# Mutating a minibinder against a Nocardia MerR regulator

The target was a DNA-binding transcriptional MerR regulator from Nocardia.

Target sequence: MRIGELAAATGTSQRLLRYYEERGLITPDRSANGYRDYPESAVRDVARIRRLLAAGLPVRVINDVLACVCGGDDDVEPCMEPTLRAELSALDGQLDDLRHRRAELNDLIGRIHADA

Starting minibinder: MSRKEQIEEMIREMEETIEKIEKIVGEKFRGKFESLKREFENLKREFYEVARRGEEEKYDYYYDRLNEVSDRLQDLHNEILRALQ

The predicted pose of the binder on its target:
């Protein structure tokens, strides 16, 4: 299928699809005229990429996750677990930083009310 | 097209999408929209600082980060349009 058909089928802009291609997340065939020709499996691949993005994974991590091939039918496979756990650990650190900043702000607000 | 020009074109397209969403976003989606808009504005500001300094080795980072936000903006826009129907 052409890039416009894939965009319509996945609700993804052509620019984002070209970005996915550039990062190696999808790979179209080239027609004799140089047009991109996506296999029908690309609809599933784009859907998988978008689900991983919706889970908050950056594109670089998605590339690492997708390099793991387990041959399963699911969007997420057991071989992806070490990479996903590493990202989860990084997110936990960010959450701790945000909790600390939130607590400091809450203390400042509390001082205003206590001293008023 | 250079990576810088690709990023600048993407920024313009994202600004247009943000303007469209601003006109139709209701209270249900307001929090998510403001968070994405803030993330976009931060990345935009940081990119132009990097570009001013000529730090081209950092362009791919902003290219990836802005594309990630662009994907979420499209998802949000589609969600809002579905909710209006």
């Amino acid at each position: 299928m052409r890039i416009g058909e894939l965009a319509a089928a996945t609700g993804t802009s052509q620019r984002l699809l070209r970005y996915y291609e550039e990062r190696g997340l999808i790979t179209p065939d080239r027609s004799a005229n140089g047009y991109r020709d996506y296999p029908e499996s690309a609809v599933r691949d784009v859907a998988r990429i978008r689900r991983l993005l919706a889970a908050g994974l950056p594109v670089r991590v998605i590339n690492d996750v997708l390099a793991c091939v387990c041959g399963g039918d699911d969007d997420v496979e057991p071989c992806m677990e070490p990479t996903l756990r590493a990202e989860l650990s990084a997110l936990d650190g960010q959450l701790d930083d945000l909790r600390h900043r939130r607590a400091e702000l809450n203390d400042l607000i509390g001082r205003i009310h206590a001293d008023a | 097209m250079s990576r810088k020009e690709q990023i600048e074109e993407m920024i313009r397209e994202m600004e247009e999408t943000i303007e469209k969403i601003e006109k139709i976003v209701g209270e249900k989606f307001r929090g998510k929209f403001e968070s994405l808009k803030r993330e976009f504005e931060n990345l935009k500001r940081e990119f132009y600082e990097v570009a001013r300094r000529g730090e081209e080795e950092k362009y791919d980072y902003y290219y990836d980060r802005l594309n990630e936000v662009s994907d979420r903006l499209q998802d949000l826009h589609n969600e809002i349009l579905r909710a209006l129907q």

All structures and effects on binding described here came from computer prediction, and none was measured in a laboratory.

1. The first mutant carried R72K, in helix 3 of the binder, and was predicted to bind about as well as the starting design. The start could not be placed reliably on the target, so there were no old contacts to compare, and the new lysine found no consistent partner. The start remained the running best.

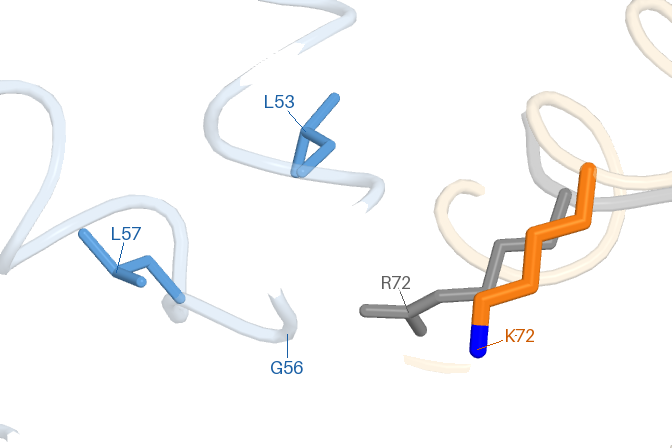
The binder's R72K mutation with target residues L53, G56 and L57, showing the old side chain in gray, the new one in orange and the target's residues in blue. These views use one predicted model apiece and draw its polar contacts as dashes; the text counts only contacts that most of the models share.

2. With Y63M, also in helix 3, predicted binding became weaker. A flexible methionine replaced an aromatic ring and its hydroxyl, but neither design had a dependable binding position, so contacts could not explain the loss.

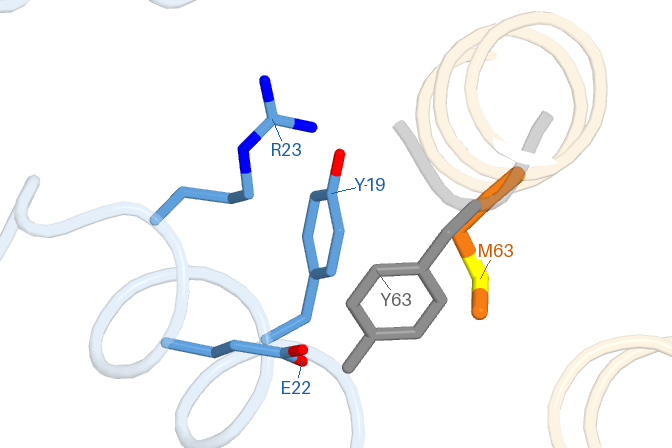
Y63M on the binder, with the target's Y19, E22 and R23.

3. The helix 3 mutant D75V was predicted to bind more tightly and became the running best. The binder now settled into a defined position, with its valine just grazing the target's R50. So light a contact explained little, though a small nonpolar group may have been easier to fit into the interface than a carboxylate that holds on to water.

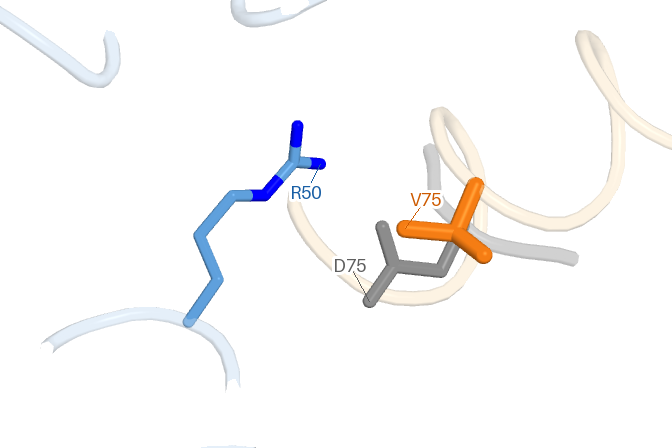
The binder's D75V mutation beside target residue R50.

4. R3W, in helix 1, made predicted binding far weaker. The binder's arginine had formed a salt bridge with the target's E22, while lying near the similarly charged target residue R23. Tryptophan traded that charge for a bulky ring system, and the mutant had no reliable placement on the target.

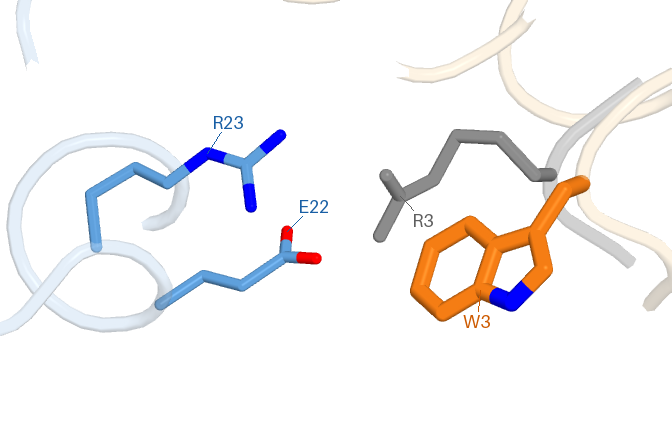
The R3W mutant laid onto the earlier design's pose, with target residues E22 and R23.

5. E68K and D71Y came together in helix 3, and the mutant was predicted to bind far more weakly. The binder's E68 had only brushed target L53, while its D71 had rested against target L16 and formed a salt bridge with target R50. Afterwards no clear binding arrangement remained. The charge reversal, the much larger side chain at position 71, or both could have been responsible.

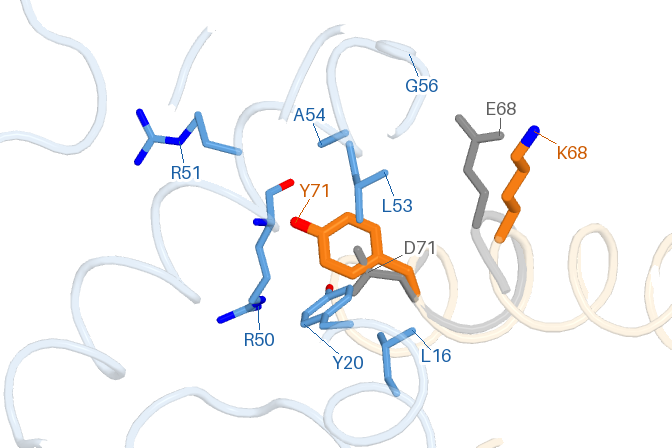
D71Y and E68K, with target residues including L16, Y20, R50 and L53.

6. Pairing E13W in helix 1 with D60Y in helix 3 sharply weakened predicted binding. Both acids had made salt bridges, binder E13 with target R15 and binder D60 with target R23. With aromatic rings in their place the binder's position became uncertain, plausibly because it no longer complemented those arginines as well.

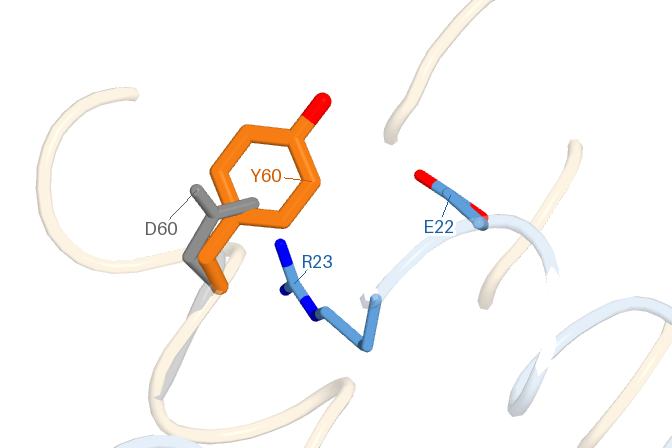
D60Y with the target's E22 and R23, the mutant overlaid on the earlier design's pose.

7. N78T, late in helix 3, left predicted binding about the same and was not kept. The asparagine had hydrogen-bonded to the backbone of target G11, a loop residue that the shorter threonine hardly reached. Meanwhile the binder's V75 settled against target R50, which may have offset the lost bond.

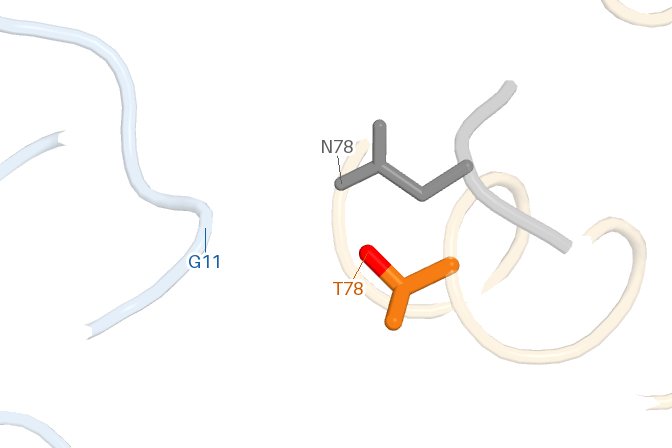
N78T on the binder, next to the target's G11.

8. The helix 1 mutant R3A was predicted to bind about as tightly as the running best, which stayed in place. The salt bridge to target E22 disappeared, and the binder adopted a different pose with the alanine against target Y19. The bridge therefore seemed dispensable, suggesting that tryptophan's trouble at this position had more to do with its bulk.

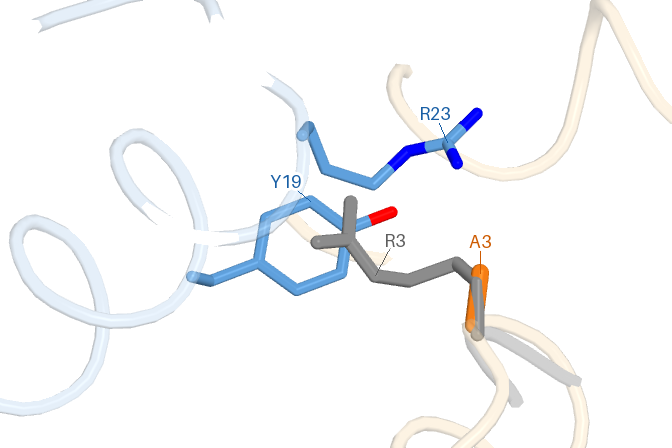
R3A with target residues Y19 and R23, the old binder laid onto the new pose.

9. E9H, in helix 1, made no appreciable difference to predicted binding and was left behind. Neither the glutamate nor the histidine held a lasting contact with the target in this design, which fitted the neutral result.

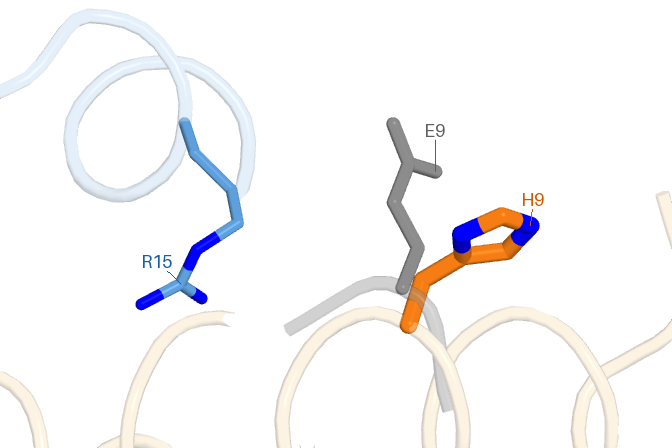
The binder's E9H mutation, shown with target R15.

10. A mutant combining E13D in helix 1 and D60L in helix 3 was predicted to bind more weakly. The original residues had formed salt bridges with the target's R15 and R23, respectively, whereas the mutant could not be positioned with confidence. Aspartate kept the charge but shortened its reach, and leucine removed a charge altogether. Either might have mattered.

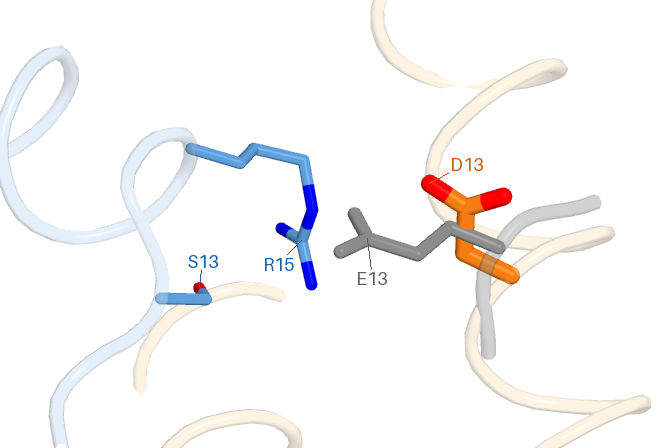
E13D on the binder, with the target's S13 and R15.

11. With N67S and Q74F in helix 3, the binder was expected to hold on far more weakly. Its N67 had leaned on target Y19, and its Q74 had touched target L16 while hydrogen-bonding to both the backbone and side chain of target S13. The mutant had no well-defined pose. Phenylalanine cannot make those bonds and serine has less reach than asparagine, so both mutations were plausible causes.

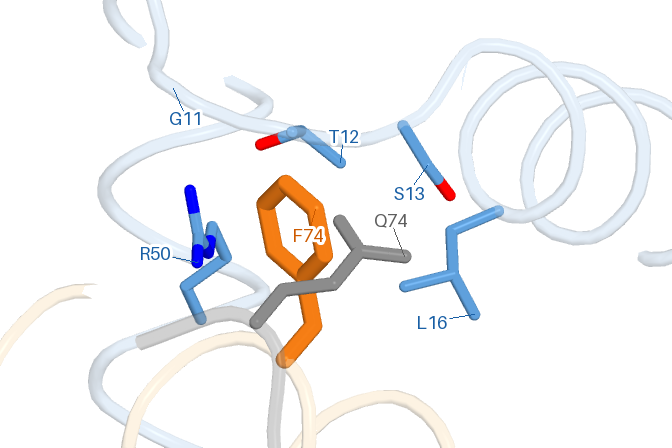
Q74F among target residues G11, T12, S13, L16 and R50.

12. M10A, in helix 1, was predicted to bind far more tightly, and it joined D75V in the running best. Alanine lay against target R15, as methionine had. The binder's E13 gained a hydrogen bond to target S13, while its Y63 stopped packing against target E22 and R23. Trimming the long side chain may have given the target's R15 more room and let the neighboring polar groups fit better.

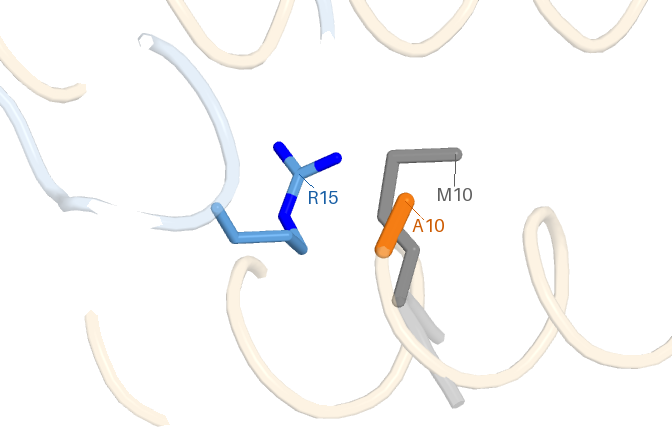
The binder's M10A mutation beside the target's R15.

13. E9L in helix 1 and Q74V in helix 3 together lowered predicted affinity. In the running best, binder E9 now lay against target R15 and made a salt bridge with target R18, whereas leucine only skimmed R15. Valine touched target L16 but gave up the glutamine's hydrogen bonds to target S13. Elsewhere, binder Y63 gained contact with target E22 and binder N67 lost contact with target L16. The new packing apparently did not repay the lost polar interactions.

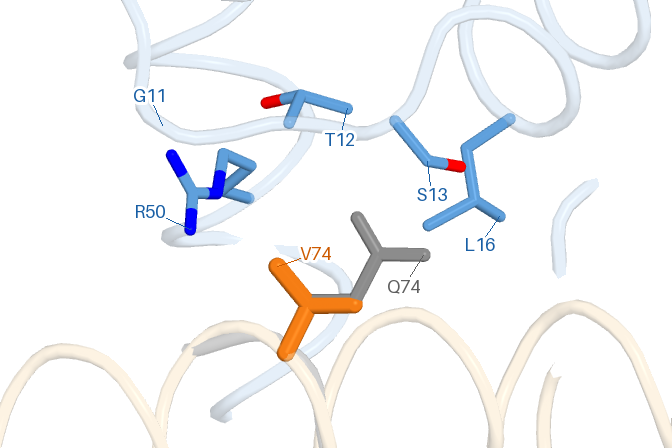
Q74V with the target's G11, T12, S13, L16 and R50.

14. D60K and Q74K put lysines into helix 3, and predicted binding fell steeply. The binder's D60 had by now only a faint contact with target R23, but lysine brought a like charge close to that arginine. Binder K74 lost the hydrogen bonds to target S13 and merely grazed it and the target's G11, L16 and R50. Although binder R3 was no longer near target R23, extra positive charge probably suited this arginine-rich surface poorly.

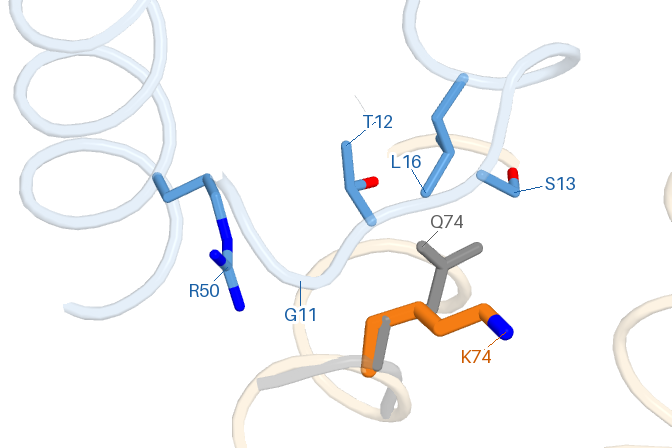
Q74K, shown with target residues G11, T12, S13, L16 and R50.

15. The mutant with E9G in helix 1 and N67R in helix 3 was predicted to bind far more weakly. Binder E9 had engaged the target's R15 and R18, and binder N67 had hydrogen-bonded to target R15 while nestling against target L16 and Y19. No trustworthy pose emerged afterwards. Glycine may have loosened the helix as well as removing a salt bridge, and arginine may have crowded or repelled the target's R15.

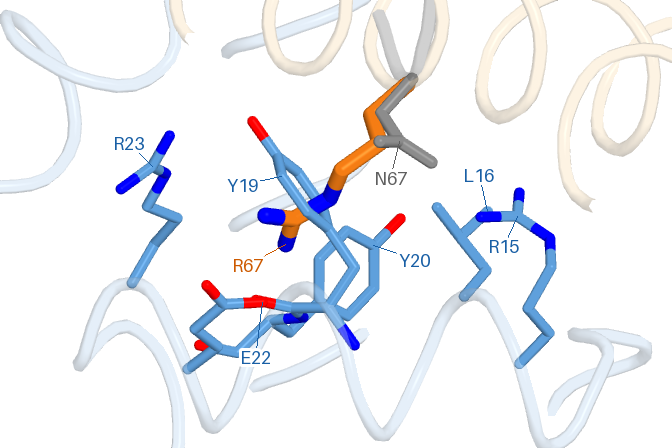
N67R with target residues including R15, L16 and Y19, the mutant superimposed on the earlier design's pose.

16. S70D and D71G, neighbors in helix 3, tightened predicted binding, and both entered the running best. At binder position 70, a hydrogen bond to target R15 became a salt bridge. Glycine gave up D71's salt bridge to target R50 and hydrogen bond to target Y20, keeping only light contact with the target's L16, Y20 and L53. However, the binder's E68 and R72 both gained packing against target L53. The new charge pair, a closer approach allowed by glycine, or both could explain the gain.

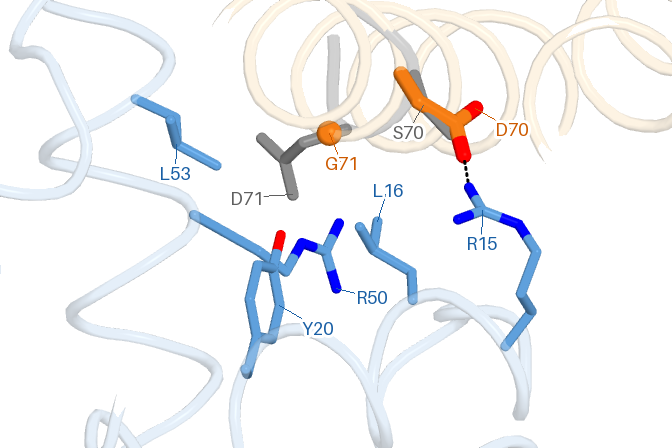
D71G and S70D, with the target's R15, L16, Y20, R50 and L53.

17. D64W, in helix 3, gave much weaker predicted binding. The aspartate had made a hydrogen bond to target Y19 and a salt bridge to target R23, and tryptophan lay against the same residues without either bond. Binder Y63 also lost its hydrogen bond to target E22, binder E68 lost its packing against target L53, and binder R3 no longer sat near target R23. The large ring seemed to disturb the fit well beyond its own site.

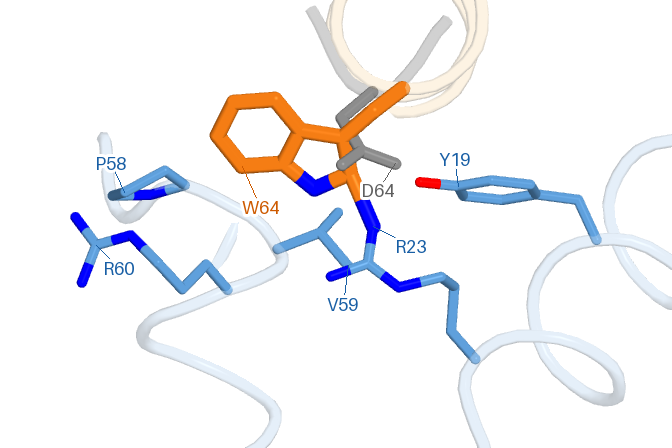
D64W among target residues Y19, R23, P58, V59 and R60.

18. When Y63F and E68I were combined in helix 3, the mutant was predicted to bind more weakly. Phenylalanine stayed against target Y19 but lacked the hydroxyl that had bonded to target E22. Binder E68 had lain along the target's L53, P58 and V59 and hydrogen-bonded to the V59 backbone, while isoleucine kept only the packing against V59. Each mutation removed a hydrogen bond, so either could have contributed.

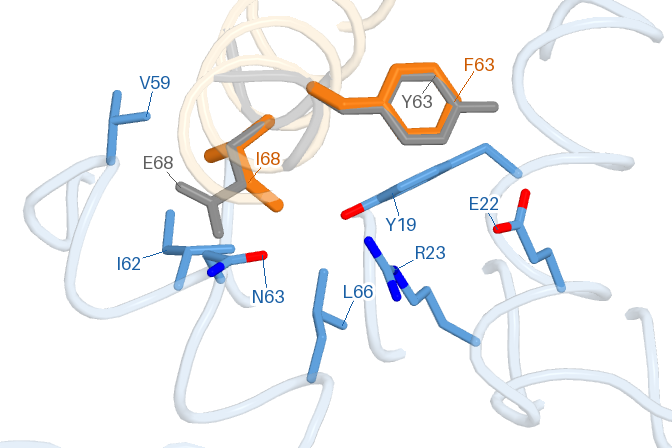
E68I and Y63F with target residues including Y19, E22 and V59, the old binder laid onto the new pose.

19. R3Y in helix 1, together with R72K in helix 3, weakened predicted binding. Tyrosine lost the salt bridge to target E22 and scarcely reached target R23. Binder R72 had packed against target L53 and G56 and hydrogen-bonded to their backbones, whereas lysine only brushed them. Binder Y63 also lost its bond to target E22. R72K alone had been neutral in the starting design, so the cost may have come from the tyrosine, or from R72 having acquired a role since then.

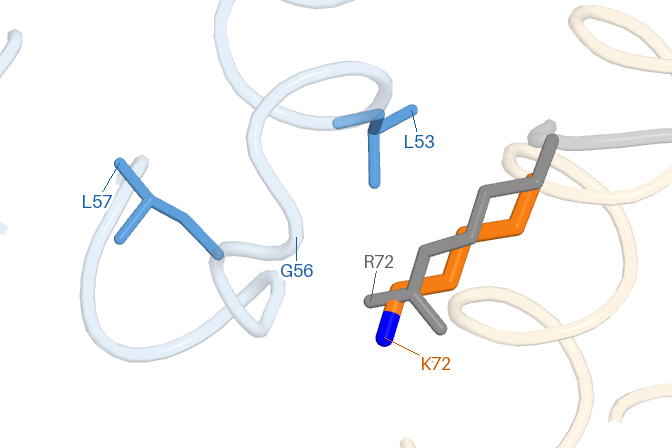
The binder's R72K mutation with the target's L53, G56 and L57.

The best design overall was mutant 16, which carried M10A, S70D, D71G and D75V. It was predicted to bind far more tightly than the start, with a confidently modelled interface.

Final sequence: MSRKEQIEEAIREMEETIEKIEKIVGEKFRGKFESLKREFENLKREFYEVARRGEEEKYDYYYDRLNEVDGRLQVLHNEILRALQ

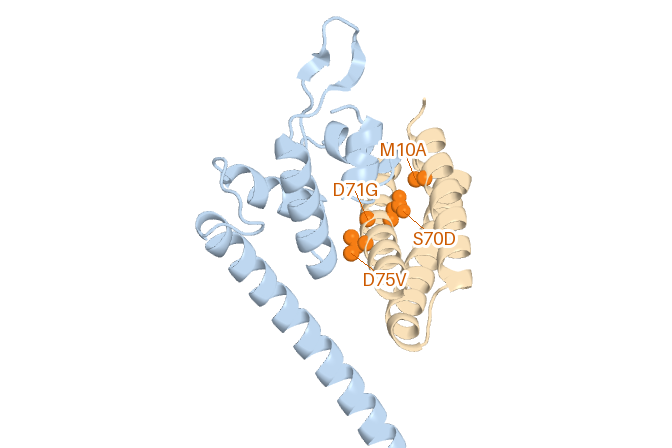
The whole final complex, with the target in pale blue, the binder in pale orange and the side chains that differ from the start as orange spheres.

The predictions favored a binder that laid helix 3 across the target, with support from helix 1, and met the target's arginines with acidic side chains. In the final design, binder E13 and D70 formed salt bridges with target R15, binder E9 rested against that same arginine, and binder D64 paired with target R23 while bonding to target Y19.

Polar side chains of the right reach carried much of the rest. Binder Y63 and N67 both lay against target Y19, bonding to target E22 and R15, respectively. Others reached the target's backbone: binder E68 at V59, binder R72 at L53 and G56, binder Q74 at S13, and binder N78 at G11, although threonine was tolerated at position 78. Small residues were favored in between, with alanine at binder position 10 beside target R15 and valine at 75 beside target R50. Glycine at 71 was favored too, but was tested only alongside S70D.

The predictions argued against tryptophan at binder positions 3 and 64, each tested alone. They also disfavored adding positive charge at 60, 67, 68 or 74, and swapping the interface's bonding side chains for larger or greasier ones, though most of that evidence came from paired mutations. Overall, they favored keeping the acids and hydrogen bonds that engaged this target while leaving room for its side chains.